# Shaping a minibinder against a TIGR00266 family protein

The target is a TIGR00266 family protein. Its binding site is mostly beta strands, with exposed backbone, aromatic side chains and charged residues nearby.

Target sequence: MVKYVLEKGPAFTILKVELNEGESIWVESGSYMLNKGDIEVKTTMGGGIVRGLLRAVAGGESLFFNIITARSKSEVWIAPPVTGDIAAVELGGEEVYIQDSSYLAHIGDVEVGVGWRGFKGLIAEGELVWVKAKGRGTVFINSFGALEHIRVGPGEKITIDNGHFVAIKGGKWNIRKFGGWKTFFLGGEGVVVDVEGPADLWVQTRNLPAFAGILGKFIPSKS

The starting binder, 87 residues long: EPLDFAAFVPVGDASVMVAAAGNVLLVEYNGKVRVVKSDKPLTPEEVIENVAKSLRKIMREKGEEVDEELIEEVLEWVREVLKKLQQ

Modelled complex:
């Protein structure tokens, strides 16, 4: 069984894993930090649980993962691209939906793919991608800023700005624009997620799309 | 305004996803997917009708008895989304 530890938290958390010969971890592209020992890396295209049809309707990118396999007992360090925290989500056959930028890695018998993708004329025109993970194993999620785990009670309702959403397991949910409040929130399109429990909900204290918008003011326009 | 939303409903060991964008409706039940395309943007009433039709068709294609309680639970959630879009 793959051993792991989360260290340097809560603001600069990294994932460290020990892999015995032949053991593997699936990692988001660009999140490998370093390794000790002999490893093999393969890049693969993830299938989605709603694969094929959603891609055909929406047109769009496939998810790409790095599979890191140990050729001998090895240690691998994995770090998200932004400051924040990491949580381990244990799956025993159920599914979890994860905002694209918050999927970090997974171990075990877990299938990961596109769970929801916005497409032309739909929320965020393909910029909004949620990963779906299902199976038996551990899924690692990361946050921008602090990571808060909310246990949503039966019948309890929560609405979250999409930029603060990280992941949801269970519950009823929907993704929509803020009806009648089109200009309510400056700096975004007003996309929200409604949740009704019972559910496990993870949220982040920083808004990555908003941060990117701030940075964009300092990047020269191209033709 | 054209409809633009996605909704997810877990029901027992099953799950349903519904997504609507203008003239396109996607319905998924336990890994089986139906896509409904219209000549014009779908109305809320057309969404409700086609979600129900799609779920029934998927259930029959899987050899299952049509579960009207599951369908109604999904429709209640979809109605709530549609109501919020009109506020």
């Amino acid at each position: 069984m793959v051993k792991y530890v989360l260290e340097k938290g809560p603001a600069f958390t990294i994932l460290k894993v020990e892999l015995n010969e032949g053991e593997s971890i699936w990692v988001e592209s660009g999140s490998y930090m370093l390794n000790k020992g002999d490893i093999e890396v393969k890049t693969t295209m993830g299938g989605g649980i709603v694969r094929g049809l959603l891609r055909a309707v929406a047109g769009g990118e496939s998810l790409f993962f790095n599979i890191i396999t140990a050729r001998s007992k090895s240690e691998v360090w994995i770090a998200p691209p932004v400051t924040g925290d990491i949580a381990a989500v244990e799956l025993g056959g159920e599914e979890v939906y994860i905002q694209d930028s918050s999927y970090l890695a997974h171990i075990g018998d877990v299938e990961v793919g596109v769970g929801w993708r916005g497409f032309k004329g739909l929320i965020a025109e393909g910029e909004l991608v949620w990963v779906k993970a299902k199976g038996r194993g551990t899924v690692f999620i990361n946050s921008f800023g602090a990571l808060e785990h909310i246990r949503v009670g039966p019948g309890e309702k929560i609405t979250i700005d999409n930029g603060h959403f990280v992941a949801i397991k269970g519950g009823k949910w929907n993704i929509r624009k803020f009806g009648g409040w089109k200009t309510f929130f400056l700096g975004g399109e007003g996309v929200v997620v409604d949740v009704e429990g019972p559910a496990d909900l993870w949220v982040q204290t920083r808004n990555l799309p908003a941060f990117a918008g701030i940075l964009g003011k300092f990047i020269p326009s191209k033709s | 305004e054209p409809l633009d939303f996605a909704a997810f409903v877990p029901v027992g060991d099953a799950s349903v996803m519904v997504a609507a964008a203008g003239n396109v409706l996607l319905v998924e039940y336990n890994g089986k997917v139906r896509v409904v395309k219209s000549d014009k943007p779908l109305t809320p009433e057309e969404v409700i009708e086609n979600v129900a039709k799609s779920l029934r068709k998927i259930m029959r294609e899987k050899g299952e008895e049509v579960d009207e309680e599951l369908i109604e639970e999904v429709l209640e959630w979809v109605r709530e989304v549609l109501k919020k879009l009109q506020q």

Every structure and binding outcome here comes from prediction, and none was measured. Each mutant is built on the current lead, initially the starting design, and compared with it.

## The binder's first strand

Binder D4 rests against target L122 and I123, while A7 grazes target W173 and N174. Does D4Y/A7H reduce affinity? Yes, predicted affinity falls sharply. The mutant cannot be placed reliably on the target, so contacts cannot show which edit is responsible.

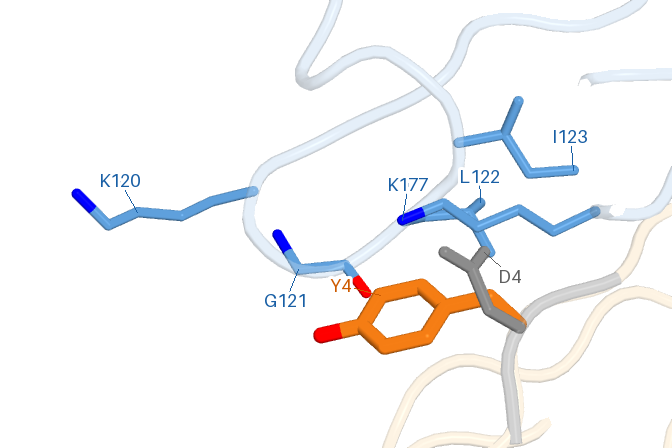
D4Y laid onto the earlier pose near target L122 and I123, with the old side chain gray, the new one orange and target residues blue. Here and below, any dashes link polar atoms that lie close in one sampled model; the discussion ignores those that don't recur across predictions.

Binder F8 lies against target Y97 and W173, and P10 against target G171 and K172. Would binding suffer with F8I/P10V? Yes, predicted binding suffers badly, and no dependable pose emerges. The two edits' effects cannot be separated.

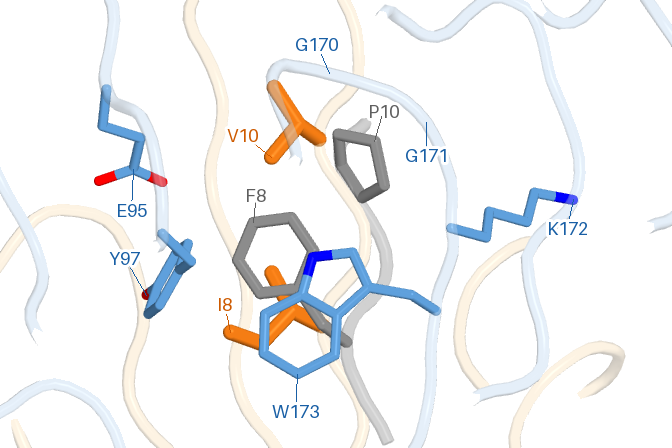
F8I/P10V near target Y97, G171, K172 and W173.

Binder L26 and R34 have no consistent target contact, and A7 only a glancing one. Is binding enhanced by A7K/L26V/R34N? No, it is predicted to be greatly diminished, with no reliable pose. Two poor mutants now share an edit at position 7, which may need a small residue.

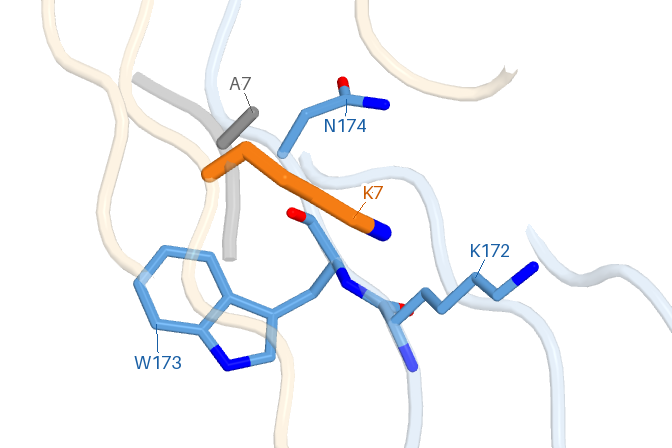
A7K laid onto the earlier pose near target K172, W173 and N174.

## The aromatic patch and its borders

Binder A6 touches target W116, while W77, on the second helix, meets target K172, W173 and E196. Would dropping A6L/W77Y from the panel mean missing a better binder? Yes, it is predicted to bind better, and becomes the current lead.

L6 keeps the backbone hydrogen bond to target I175 and extends its packing to W173 and I175. Y77 hydrogen-bonds to target N174. Greater hydrophobic burial, the new polar contact or both could explain the gain.

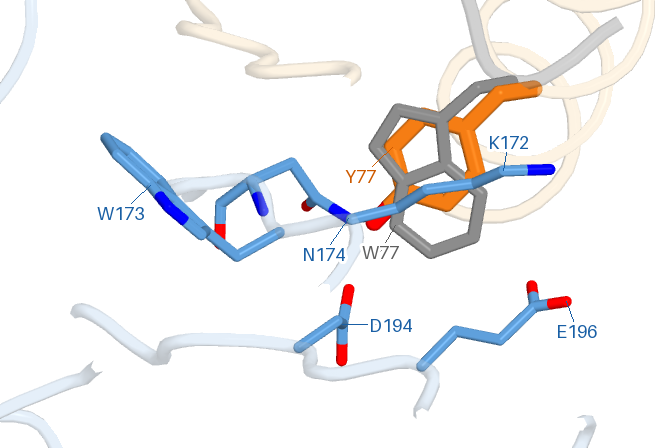
W77Y near target K172, W173 and N174.

Binder D4 hydrogen-bonds to the backbone of target I123, G31 brushes target G52, and E80 forms a salt bridge with target K157. What's the binding outcome of D4V/G31N/E80A? A predicted reduction. V4 still touches target L122 and I123, but the hydrogen bond and salt bridge are gone, which may account for it.

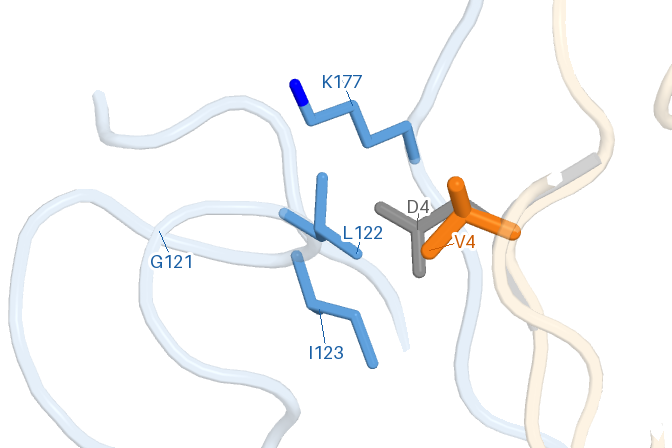
D4V near target L122 and I123.

Binder L6 and F8 together cover target Y97, W116 and W173, while M59 lies outside the interface. Does binding survive L6M/F8G/M59L intact? Yes, and it improves in the prediction, making this the current lead.

M6 additionally reaches target W130, and G8 gives up the ring's packing but keeps the backbone bond to target W173. The binder shifts, bringing A7 against target N174 and D13 against target G93 and E94. Flexible methionine and reduced bulk may together let it settle differently.

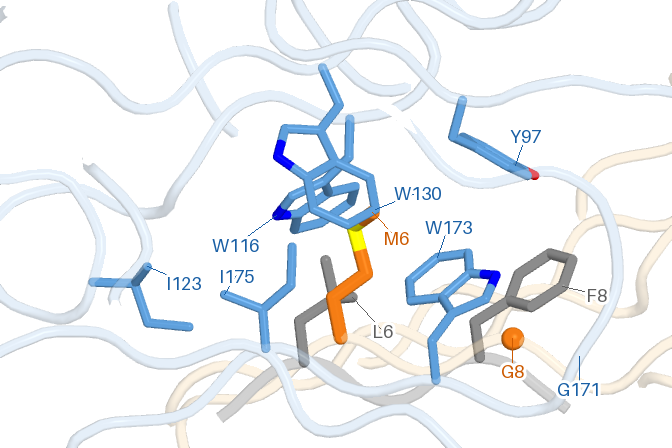
L6M/F8G near target Y97, W116, W130 and W173.

Binder P10 touches target G171 and K172, and S15, on the second strand, makes a backbone hydrogen bond to target E95. Does P10S/S15V reduce affinity? No, it raises predicted affinity, and both edits join the current lead.

S10 hydrogen-bonds to the backbone of target G170 and G171. Unlike proline, serine has a backbone NH to donate, which plausibly extends the strand pairing. V15 adds packing against target E95 and Y97, so either edit may contribute.

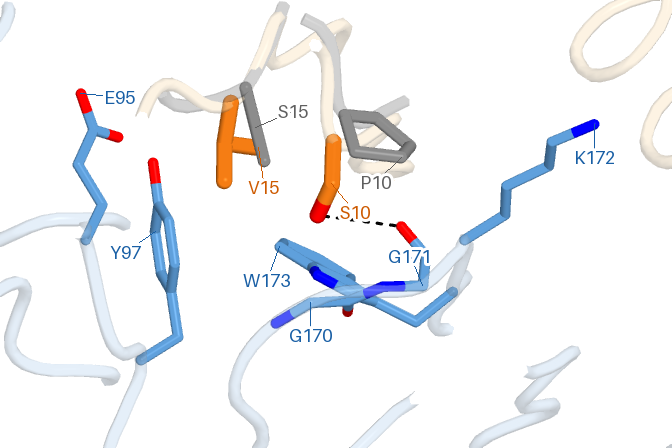
P10S/S15V near target E95, Y97, G170 and G171.

## Around target N174

Binder A14 grazes target E95, N30 hydrogen-bonds to target K134, and Y77 to target N174. If A14R/N30D/Y77F were made, would binding suffer? Yes, modelled binding suffers. D30 gains a salt bridge with target K134, but R14 finds no stable partner and F77 loses the hydrogen bond. The missing hydroxyl is one possible cause.

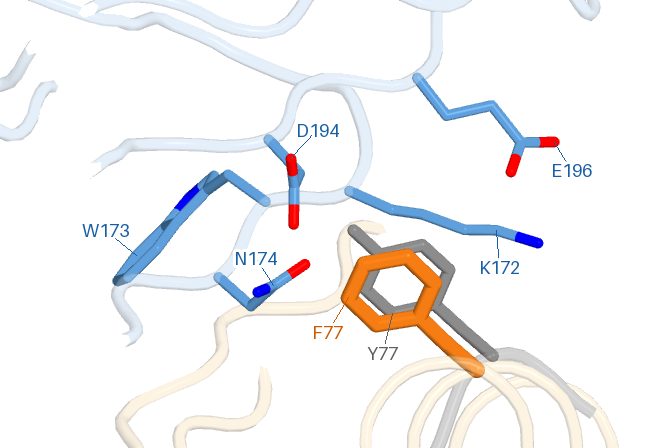
Y77F near target K172, W173 and N174.

Binder M6 nestles among target Y97, W116, W173 and I175, A7 touches target N174, and V35 has no regular partner. Is binding enhanced by M6K/A7D/V35I? No, predicted binding is severely diminished, leaving no trustworthy pose. Burying charges in and beside a hydrophobic patch is probably costly.

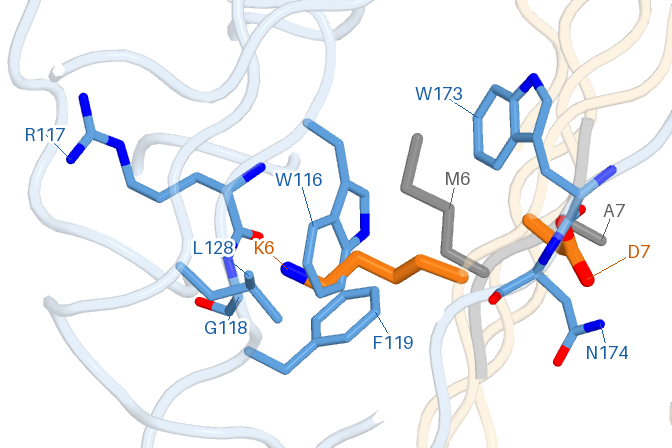
M6K/A7D laid onto the earlier pose near target W116, W173 and N174.

## The rim of the interface

Binder loop residue D13 touches target G93 and E94 and pairs with the backbone of E95. Binder K84 forms a salt bridge with target D194. Would skipping D13R/K84H mean missing a better binder? No, it is expected to bind about the same, and is not kept. R13 preserves the loop contacts, while H84 loses the bridge, which seems dispensable here.

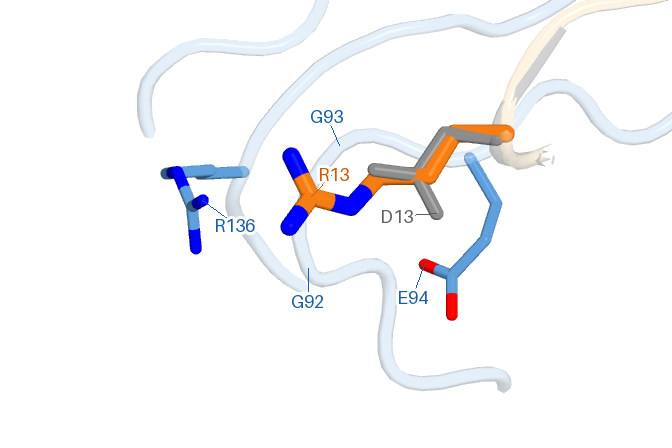
D13R near target G93, E94 and R136.

What's the outcome of D13Y/N30R, which replaces that same loop aspartate and the asparagine bonded to target K134? No meaningful shift in predicted binding, so the current lead stays. R30 loses its contact, while Y13 retains the backbone bond to target E95. Reliance on backbone may explain why position 13 accepts such different side chains.

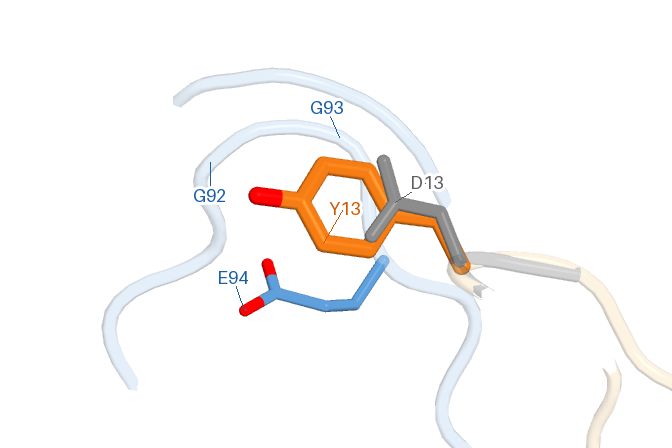
D13Y near target G92, G93 and E94.

Binder D4 still sits against target L122 and I123, and A20 has no lasting contact. Does binding survive D4Y/A20V intact? Yes, predicted binding is about level, and the current lead is unchanged. Y4 lies against target F119, G121 and L122, perhaps offsetting its lost hydrogen bond. This casts suspicion on A7H in the first mutant, although the background differs.

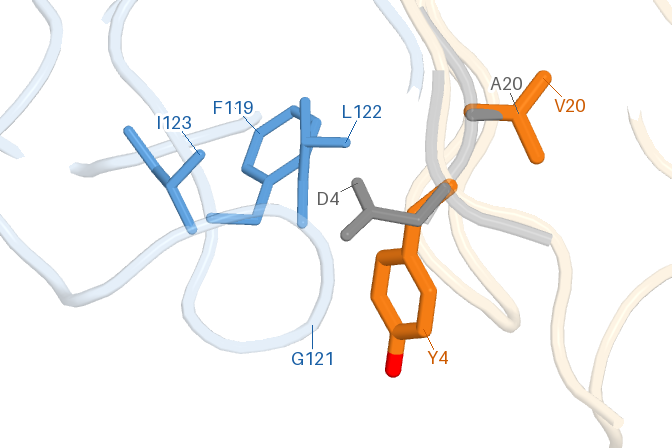
D4Y/A20V with target F119, G121, L122 and I123.

Does D4E/A7K, altering the binder's contacts with target L122, I123 and N174, reduce affinity? Yes, computed affinity drops steeply, with no reliable pose. D4E is conservative and every mutant replacing A7 has fared badly, so lysine is the likelier cause.

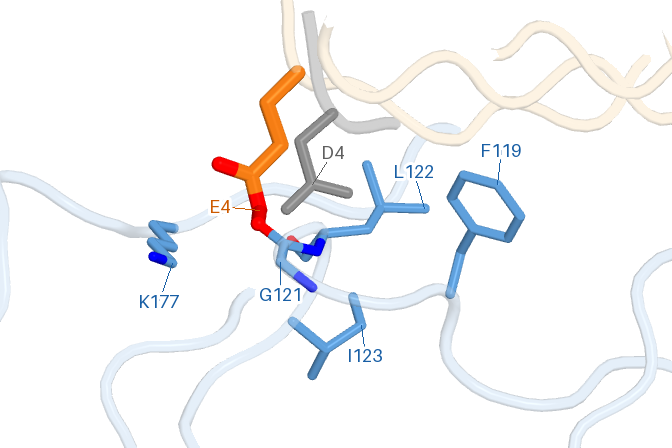
D4E near target L122, I123 and K177.

## The paired strands and neighbouring helix

Binder G8 pairs with the backbone of target W173, and S10 bonds to target G170 and G171. Would binding suffer with G8S/S10N? Yes, heavily, according to the prediction. The local hydrogen bonds persist and S8 now touches target W173, but the binder shifts and D13 loses target G93, E94 and E95. Added bulk may disturb the fit further along.

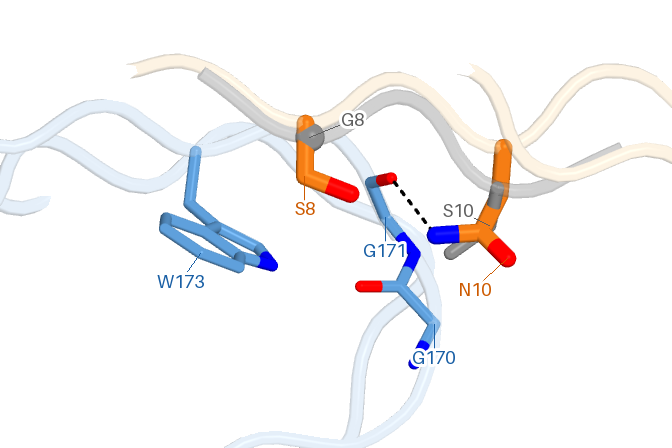
G8S/S10N near target G170, G171 and W173.

Binder A14 skims target E95, E80 pairs with target K157, and L85 leans on target R176. Is binding enhanced by A14Y/E80W/L85E? No, predicted binding is diminished. Y14 adds packing against target E95 and K134, and W80 against target K157 and D194. That may not repay the helix's losses: the salt bridges from binder positions 80 and 84 vanish, and E85 hardly reaches target R176.

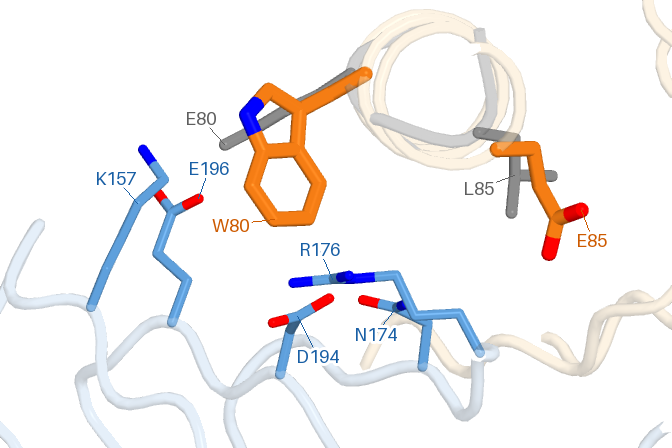
E80W/L85E near target K157, R176 and D194.

Binder F5 brushes target I123 and I175, V9 rests on target K172, and A14 grazes target E95. Would leaving out F5H/V9I/A14L mean missing a better binder? No, predicted binding declines sharply. H5 and I9 keep similar contacts, L14 takes over from V15 in packing against target E95, and binder K84 loses packing. These modest changes do not readily explain so large a drop.

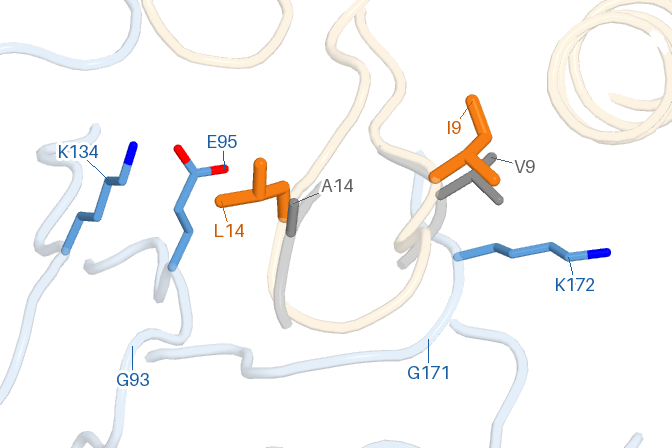
V9I/A14L near target E95 and K172.

Binder G8 and Y77 both contact target W173, and Y77 also bonds to target N174. What's the outcome of G8Y/Y77Q? A large predicted reduction, with no dependable pose. Phenylalanine fitted at position 8 earlier, but the shifted binder may lack room for a ring. Losing the aromatic surface at 77 could matter too.

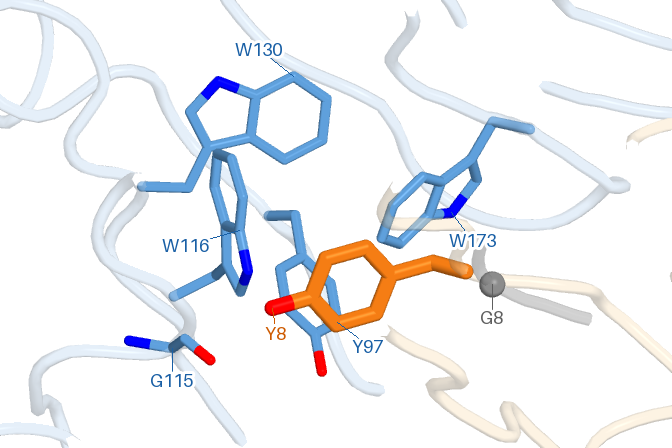
G8Y laid onto the earlier pose near target Y97, W116 and W173.

## The whole interface

The best design is the lead that emerged from P10S/S15V. It carries A6M/F8G/P10S/S15V/M59L/W77Y relative to the start and is predicted to bind far better, with a confidently modelled interface.

Its sequence: EPLDFMAGVSVGDAVVMVAAAGNVLLVEYNGKVRVVKSDKPLTPEEVIENVAKSLRKILREKGEEVDEELIEEVLEYVREVLKKLQQ

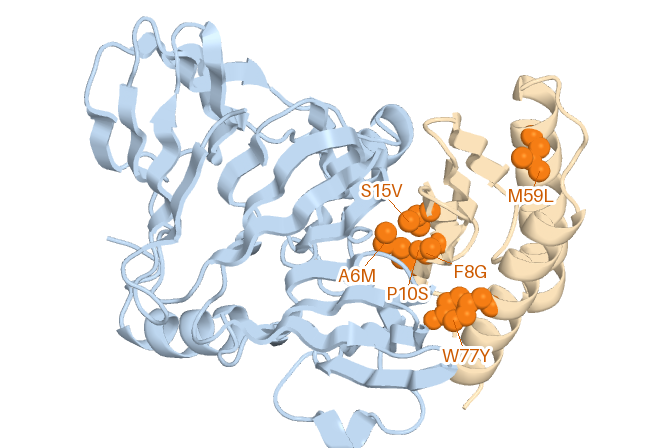
The final complex, with the target pale blue, the binder pale orange and side chains that differ from the start as orange spheres.

The predictions favor a binder strand whose positions 6, 8 and 10 pair with the backbone of target I175, W173 and G171. The preferred combination has hydrophobic methionine at 6 in the aromatic patch, alanine at 7, glycine at 8 and serine at 10. Valine at 15 covers target Y97, and tyrosine at 77 offers both a ring and a hydrogen bond to target N174. These edits arrived in groups, so individual credit remains an inference.

Binder position 13 tolerates variety, and 4 can accept tyrosine. The predictions argue against charge at 6, larger or charged residues at 7, and added bulk at 8 and 10 in this pose. More tentatively, they favor keeping the binder's Y77 hydroxyl and the salt bridge from its E80 to target K157.